# Shaping a nanobody against shikimate kinase

Target, shikimate kinase from the Microgenomates group: MNIVLIGMRGAGKTTVAKLLSKKLQKEVLETDDFIAKKAGMTIAEIVLMKGWDYFRDVETEVIADISKKDNVIISCGGGVVIRPKNIDLLKQNGKIFWLQVSVATLLNRIGHDQNRPSLTGKPQKEDMEETLKKRYTLYKNASNVSIDTEKLTKKEVAQKIIDSLWK

Starting nanobody: QVQLVETGGGSVQAGDSLTLSCAASERISGFSVMGWYRQVPGKEREPVAALDIIVGSTNYADSVEGRFTISRDNAKNTMYLRMSSLKPEDTAVYYCAALNITDSDPSTLYWGQGTQVTVSS

Modelled complex:
């Protein structure tokens, strides 16, 4: 059975996946790394040069391949839930954990960093709120387990995932 | 609001070089990727070049690879497209584009107003 992590970018999926890998001695597969390798381009280049539809097509191909593996940790991109087929494939041999975090916490992680300028001052918060509003139900319906990470360390999140595996 | 302003367009002859500039109202380091598109009247905008702001890598459309070079100057908050060996088929309105990939949302793509490049045979 695979462990699958979903959630907004900045929710801590990559860090938690690494902690799980160390504790459980399981390989981590980052879907975005496989997408970039398959396209021969960075994710940002794919989106600018080829568009989101192309990116989503490559993502679904990667998910189809990766979901056939067993006993791995799969760390997914924030938009994996947009296509229901991705979730259907991941659930065939996996348990999906939603790393839930508020927009307020995501904004604090990004907005307090002077090295990340406000692109429009107001729209960054509005963009994140609108994105989470669109995806909240998708994340909830896709996940087997939702973990509220708001007041937890990454180590505590990893431990909650491990504890859920014994139930 | 992010503003992107293109300059450096004009009329040139085939074989000439031209450099386009894109001045950003916000720090370039705040974007994930910047690039150039172009549009021939009656056709859809097409990608020309991309510069990944974080990694520093570049990608080009096949039709311009080897002739065009995308670059940036962080101190001037400006991105460039150096176009050499220009052909009549390079005639288009060129648009600067920028994207912040915070979470895979197409609505975050920013555009300039465009600058005309005309290449005569």
């Amino acid at each position: 059975m695979n462990i699958v992590l979903i959630g907004m970018r900045g929710a801590g999926k990559t860090t938690v996946a690494k902690l799980l890998s160390k504790k459980l001695q399981k390989e981590v597969l980052e879907t975005d790394d496989f997408i970039a390798k398959k396209a021969g381009m960075t994710i940002a280049e794919i989106v600018l040069m080829k568009g989101w539809d192309y990116f989503r097509d490559v993502e679904t191909e990667v998910i189809a391949d990766i979901s056939k593996k067993d006993n791995v940790i799969i760390s997914c991109g924030g938009g994996v839930v947009i296509r229901p087929k991705n979730i259907d494939l991941l659930k065939q041999n996996g348990k999906i954990f939603w790393l839930q975090v508020s927009v307020a916490t995501l904004l604090n992680r990004i907005g307090h960093d002077q090295n990340r300028p406000s692109l429009t001052g107001k729209p960054q918060k509005e963009d994140m709120e609108e994105t989470l509003k669109k995806r909240y139900t998708l994340y909830k319906n896709a996940s087997n387990v939702s973990i509220d990470t708001e007041k937890l360390t990454k180590k505590e999140v990893a431990q909650k995932i491990i504890d859920s595996l014994w139930k | 609001q992010v503003q992107l302003v293109e300059t450096g367009g004009g009329s040139v002859q085939a074989g000439d070089s031209l450099t386009l500039s894109c001045a950003a109202s916000e720090r370039i380091s705040g974007f994930s990727v910047m690039g150039w598109y172009r549009q021939v009247p009656g056709k859809e905008r097409e990608p020309v070049a991309a510069l990944d702001i974080i990694v520093g890598s570049t990608n080009y459309a096949d039709s311009v690879e080897g002739r065009f070079t995308i670059s940036r100057d962080n101190a001037k908050n400006t991105m460039y497209l150096r176009m050499s060996s220009l052909k009549p088929e390079d005639t288009a309105v060129y648009y600067c584009a920028a994207l912040n990939i915070t979470d895979s949302d197409p609505s975050t793509l920013y555009w300039g107003q465009g600058t005309q490049v005309t290449v005569s045979s």

The site includes a helical target patch around A44, E45 and L48, which meets the nanobody's framework and binding loops (CDRs). CDR3 also reaches target R9, W52, R56 and R135. Numbering is sequential along each chain, with no antibody scheme, and every substitution is in the binder. All structures and binding outcomes here are computed rather than measured.

## Trial 1: A50V/D103E

In CDR2, A50 rests against target L48 and M49; in CDR3, D103 hydrogen-bonds to target R9 and R135. True or false: A50V/D103E boosts predicted affinity.

Prediction: False; affinity falls sharply. V50 adds contact with target E45, while E103 loses the backbone hydrogen bond to target R135. The larger side chains may disturb a close fit.

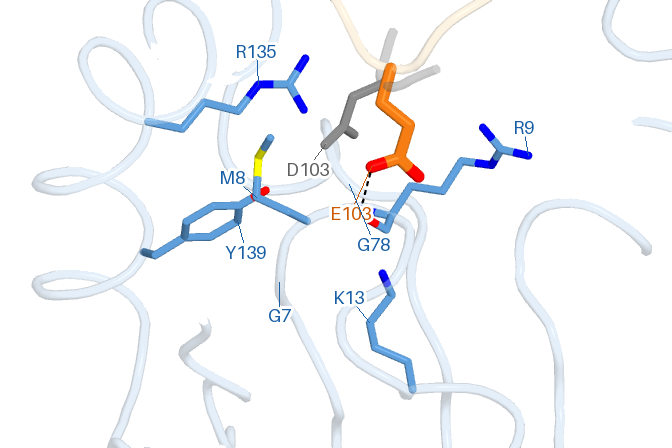
D103E near target R9 and R135, with the old side chain gray, the new orange and target residues blue. Here and below, any dashes link polar atoms that lie close in one sampled model; the description keeps to bonds found in a majority of the models.

## Trial 2: A97Y/I101T/S104V

In CDR3, A97 grazes target L48, I101 sits against target A44, V47 and W52, and S104's backbone hydrogen-bonds to target R56. What is the net effect on modelled binding?

Prediction: A large loss. No reliable pose emerges. Putting polar threonine against a hydrophobic patch may contribute.

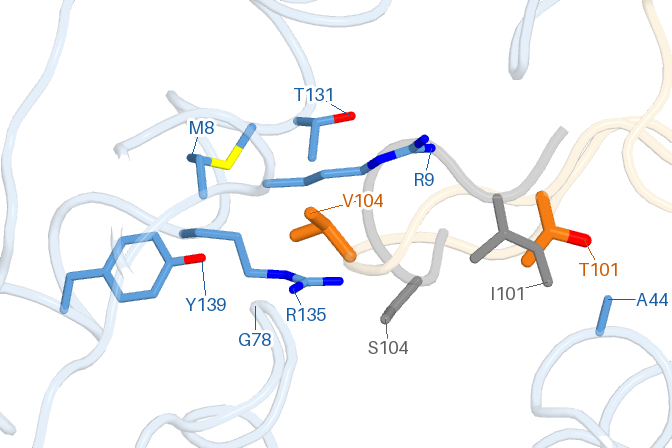
S104V and I101T with target R9, A44 and R135.

## Trial 3: V55R/S104N/D105S

V55 in CDR2 has no steady partner. In CDR3, S104 bonds to target R56, and D105 skims target W52, D127, T131 and R135. Is this variant worth synthesizing for tighter predicted binding?

Prediction: Yes, likely; it becomes the best design so far. R55 meets target T42, and S105 hydrogen-bonds to target R135. N104 keeps the backbone bond, touches target F55 and hydrogen-bonds to target D32. Its amide plausibly reaches partners that serine cannot, though all three substitutions may contribute.

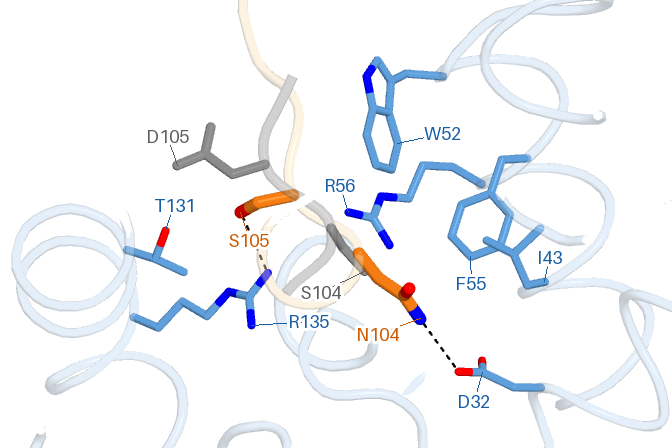
S104N and D105S with target D32, F55, R56 and R135.

## Trial 4: F31Q/S32Q/S57G

In CDR1, F31 leans on target L119 and S32 hydrogen-bonds to target R116; in CDR2, S57 bonds to target E45. True or false: these substitutions raise predicted affinity.

Prediction: False; it drops steeply. Q31 has no steady partner, while Q32 and G57 only brush the target. Giving up an aromatic contact and hydrogen bonds together probably explains the drop.

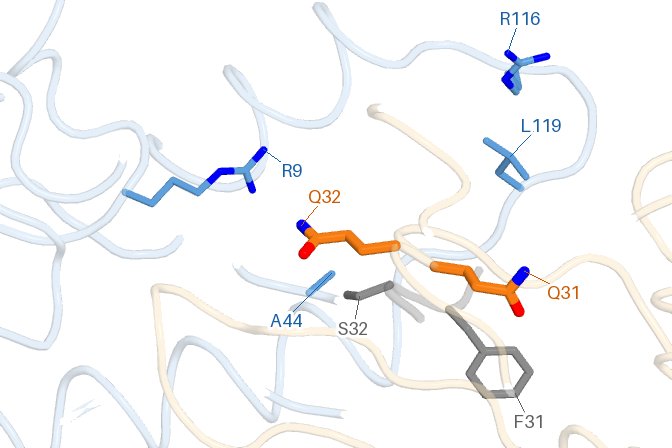
S32Q and F31Q with target R116 and L119.

## Trial 5: G35I/N59Y/P106W

G35 in CDR1 grazes target L48, N59 in CDR2 contacts target M41 and E45, and P106 in CDR3 lies against target W52. How does modelled binding change overall?

Prediction: It weakens greatly, with no dependable pose. Each replacement adds bulk, so crowding is plausible.

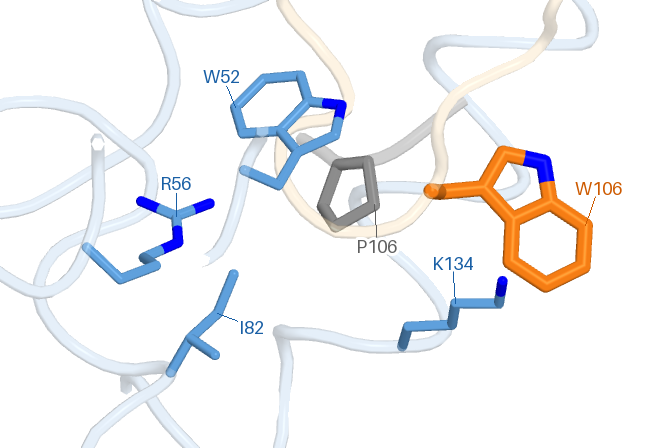
P106W, laid onto the earlier design's pose, near target W52 and R56.

## Trial 6: S57N/N104Q/S107T

Binder S57 bonds to target E45, binder N104 engages target D32, F55 and R56, and S107 in CDR3 skims target W52. Does expected binding justify making this variant?

Prediction: Probably not; binding looks unchanged, and the variant is set aside. Q104 keeps its partners and adds target W52, G77 and G79. N57 trades its hydrogen bond for contact with target T42. Gains and losses may cancel.

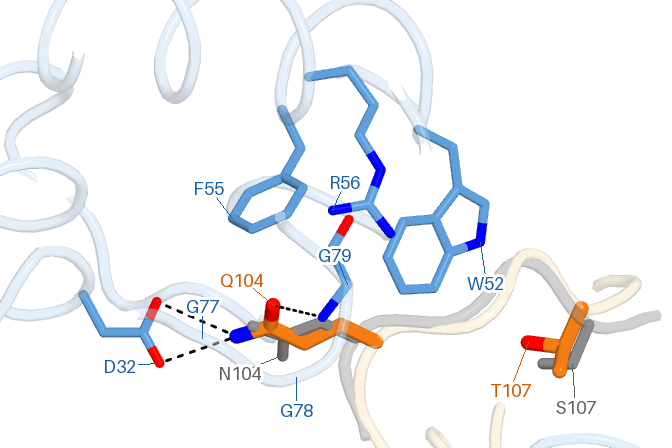
N104Q and S107T with target D32, W52 and G79.

## Trial 7: V33G/L99P

V33 in CDR1 nestles against target A44 and L48, and L99 in CDR3 against target V47. True or false: V33G/L99P improves computed affinity.

Prediction: False; affinity is far lower. The pose shifts: G33 scarcely reaches the target, P99 meets target L48, and binder I101 leaves target A44 and V47. Lost hydrophobic cover over the helix is a likely cause.

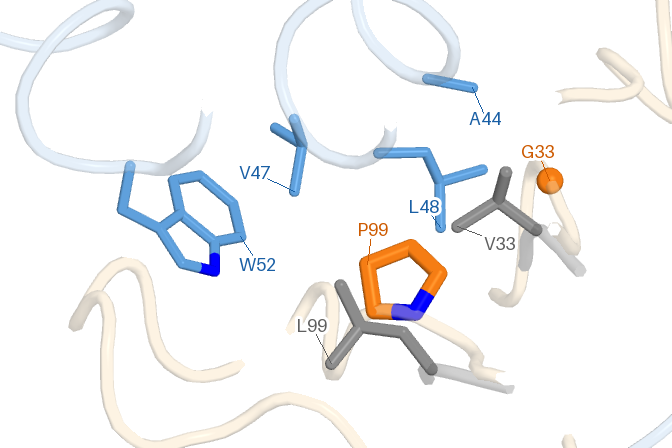
V33G and L99P with target A44, V47 and L48.

## Trial 8: G35W/N59S/L109M

Binder G35 and CDR3's L109 lightly touch target L48, while binder N59 contacts target M41 and E45. What is the net effect on predicted binding?

Prediction: A large loss. W35 meets target A44 and V47, S59 bonds to target E45, and M109 meets target W52, but in a different pose. Tryptophan may not fit the original arrangement.

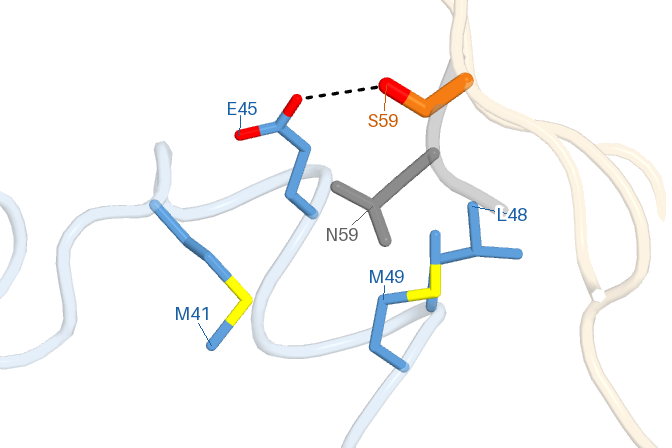
N59S with target M41 and E45.

## Trial 9: G30Y/A50P/D52S

G30 in CDR1 brushes target P117 and S118. In CDR2, A50 contacts target E45, L48 and M49, and D52 hydrogen-bonds to target T42. Is this variant worth making for tighter modelled binding?

Prediction: No, it probably binds far worse. With no trustworthy pose, the cause is uncertain; proline may distort the strand facing the helix.

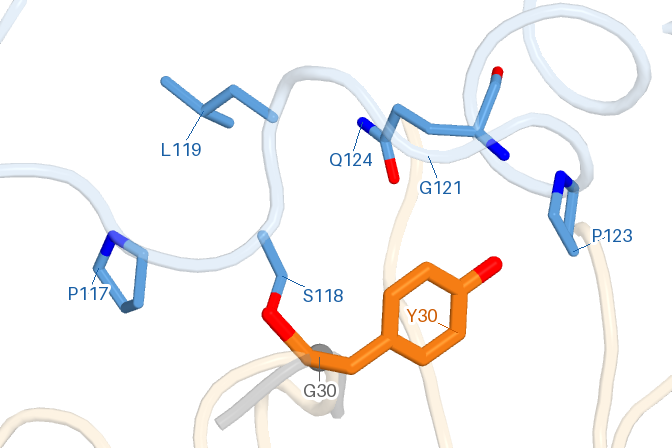
G30Y with target P117, S118 and L119.

## Trial 10: P106L/S107D

Binder P106 rests on target W52, which binder S107 only grazes. True or false: this pair boosts predicted affinity.

Prediction: False; affinity goes down. L106 contacts target T131 instead, D107 meets target W52, and binder N104 loses target D32, F55 and R56. Proline's rigid ring may help hold N104 in place.

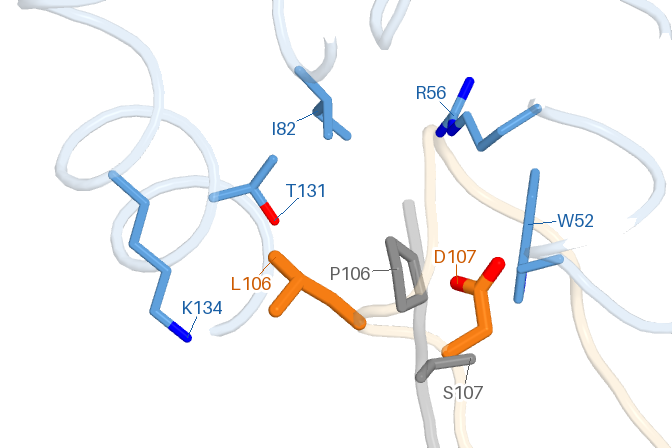
P106L and S107D with target W52 and T131.

## Trial 11: N100K/L109D

In CDR3, N100 skims target R116 and L119, and L109 skims target L48. What happens to modelled binding overall?

Prediction: A net gain, giving the new best design so far. Neither new residue makes steady target contact. Binder L99 moves from target V47 to L48, and binder N59 gains target M49. These contacts do not clearly explain the gain.

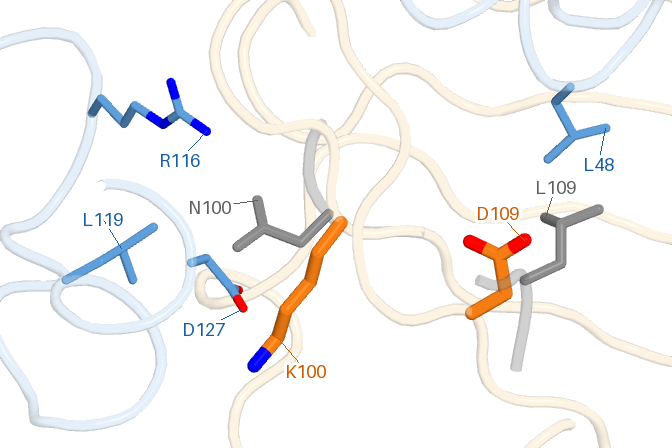
N100K and L109D with target L48, R116 and L119.

## Trial 12: D52Y/I101A/P106W

Binder D52 bonds to target T42, binder I101 covers target A44, V47 and W52, and binder P106 also meets that tryptophan. Does expected binding make this variant worth synthesizing?

Prediction: No, it probably binds much more weakly. No convincing pose forms. Alanine may leave a gap while the aromatic rings crowd their neighbours.

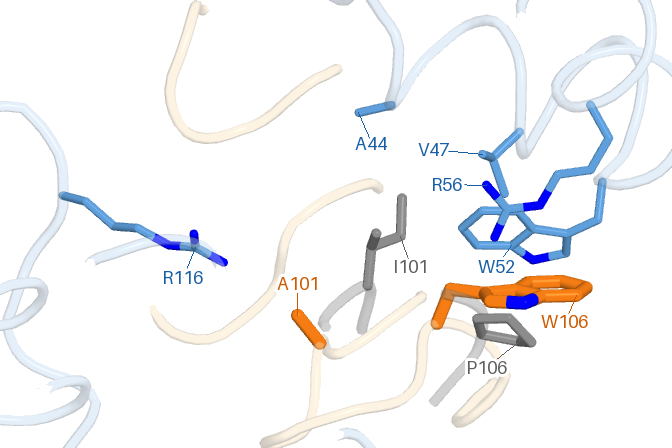
P106W and I101A, laid onto the earlier design's pose, near target V47 and W52.

## Trial 13: V33Y/I54D/L99M

Binder V33 contacts target A44 and L48, I54 in CDR2 brushes target R116, and binder L99 meets target L48. True or false: these substitutions increase computed affinity.

Prediction: False; it falls heavily, and no reliable pose appears. Tyrosine may be too large for the space valine fills.

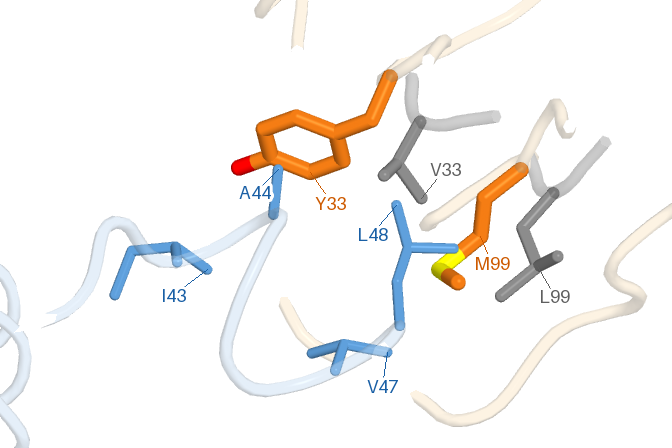
V33Y and L99M with target A44, V47 and L48.

## Trial 14: S57L/N104R

Binder S57 hydrogen-bonds to target E45, and binder N104 engages target D32, F55 and R56. What is the net effect on predicted binding?

Prediction: A large loss, with the pose unresolved. Leucine's side chain cannot hydrogen-bond, and arginine may be repelled by target R56.

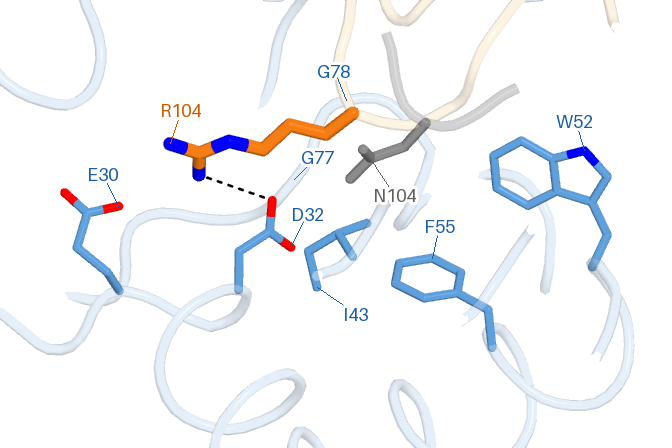
N104R with target D32, W52 and F55.

## Trial 15: L99R/S107M

Binder L99 lies against target L48, and binder S107 now hydrogen-bonds to target D127. Is this pair worth making for tighter predicted binding?

Prediction: No, it probably binds far worse. The pose is uncertain. A charge beside the hydrophobic patch and the missing serine hydroxyl could both be costly.

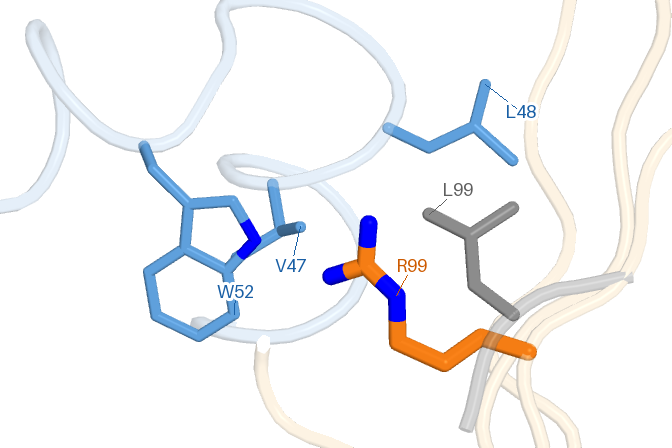
L99R, laid onto the earlier design's pose, near target V47, L48 and W52.

## Trial 16: N104W/S105E/S107I

Binder N104, S105 and S107 hydrogen-bond to target D32, R135 and D127, respectively. True or false: these replacements strengthen modelled binding.

Prediction: False; it weakens sharply. The pose shifts, with W104 against target G79, I82, R135 and L138, E105 against target W52, and I107 unpartnered. The new packing apparently cannot replace the lost hydrogen bonds.

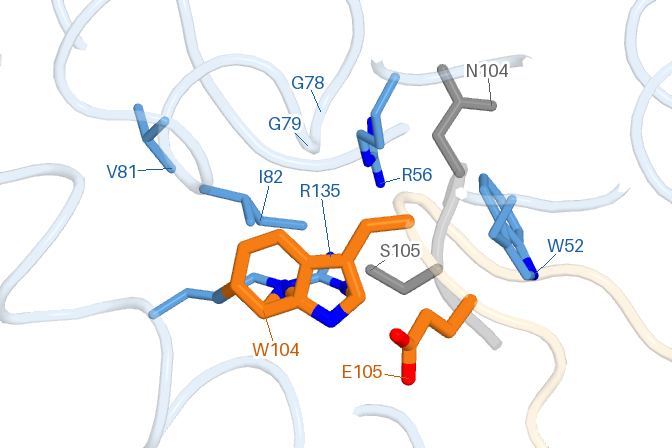
N104W and S105E with target W52, I82 and R135.

## Trial 17: S32T/T102Y/T108A

Binder S32 now grazes target A44. In CDR3, T102 contacts target D127 and M128, while T108 has no steady partner. How does predicted binding change overall?

Prediction: A net gain, and the variant is kept. Y102 retains both partners and adds target M8 and T131, while T32 and A108 gain no contacts. The ring's wider reach is the likeliest explanation, although no variant isolates it.

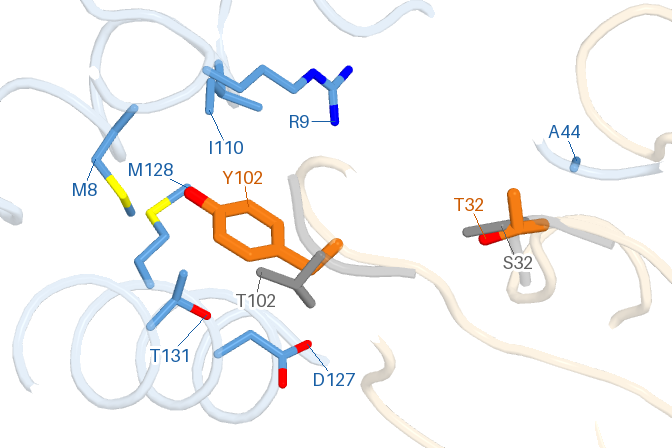
T102Y and S32T with target M8, A44, M128 and T131.

## The resulting design

The best design overall: QVQLVETGGGSVQAGDSLTLSCAASERISGFTVMGWYRQVPGKEREPVAALDIIRGSTNYADSVEGRFTISRDNAKNTMYLRMSSLKPEDTAVYYCAALKIYDNSPSADYWGQGTQVTVSS

It carries S32T/V55R/N100K/T102Y/S104N/D105S/T108A/L109D and is predicted to bind far better than the start, with a confidently modelled interface.

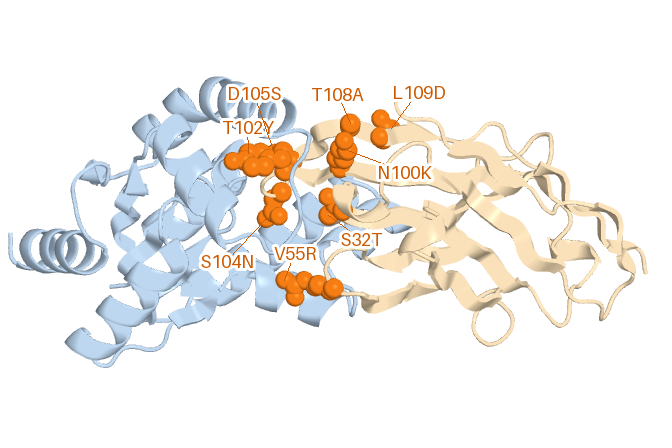
The final complex, target pale blue and binder pale orange, with side chains that differ from the start as orange spheres.

## What this target wants

Substitutions come in groups here, so single-position preferences are inferences.

Over target A44, V47, L48, M49 and W52, the predictions favor closely fitting nonpolar side chains: binder V33, A50, L99, I101 and P106, supported by framework Y37 and P47. Alongside, binder D52 and S57 supply hydrogen bonds to target T42 and E45.

In CDR3, they favor tyrosine at 102 against target M8 and M128, followed by polar groups: aspartate at 103 for target R9 and R135, asparagine or perhaps glutamine at 104 for target D32, and serines at 105 and 107 for target R135 and D127.

They disfavor variants with bulk at binder 35, glycine or tyrosine at 33, smaller residues at 101, replacements for A50, L99 or P106, and valine, arginine or tryptophan at 104. New contacts that come with a displaced pose consistently accompany weaker predicted binding.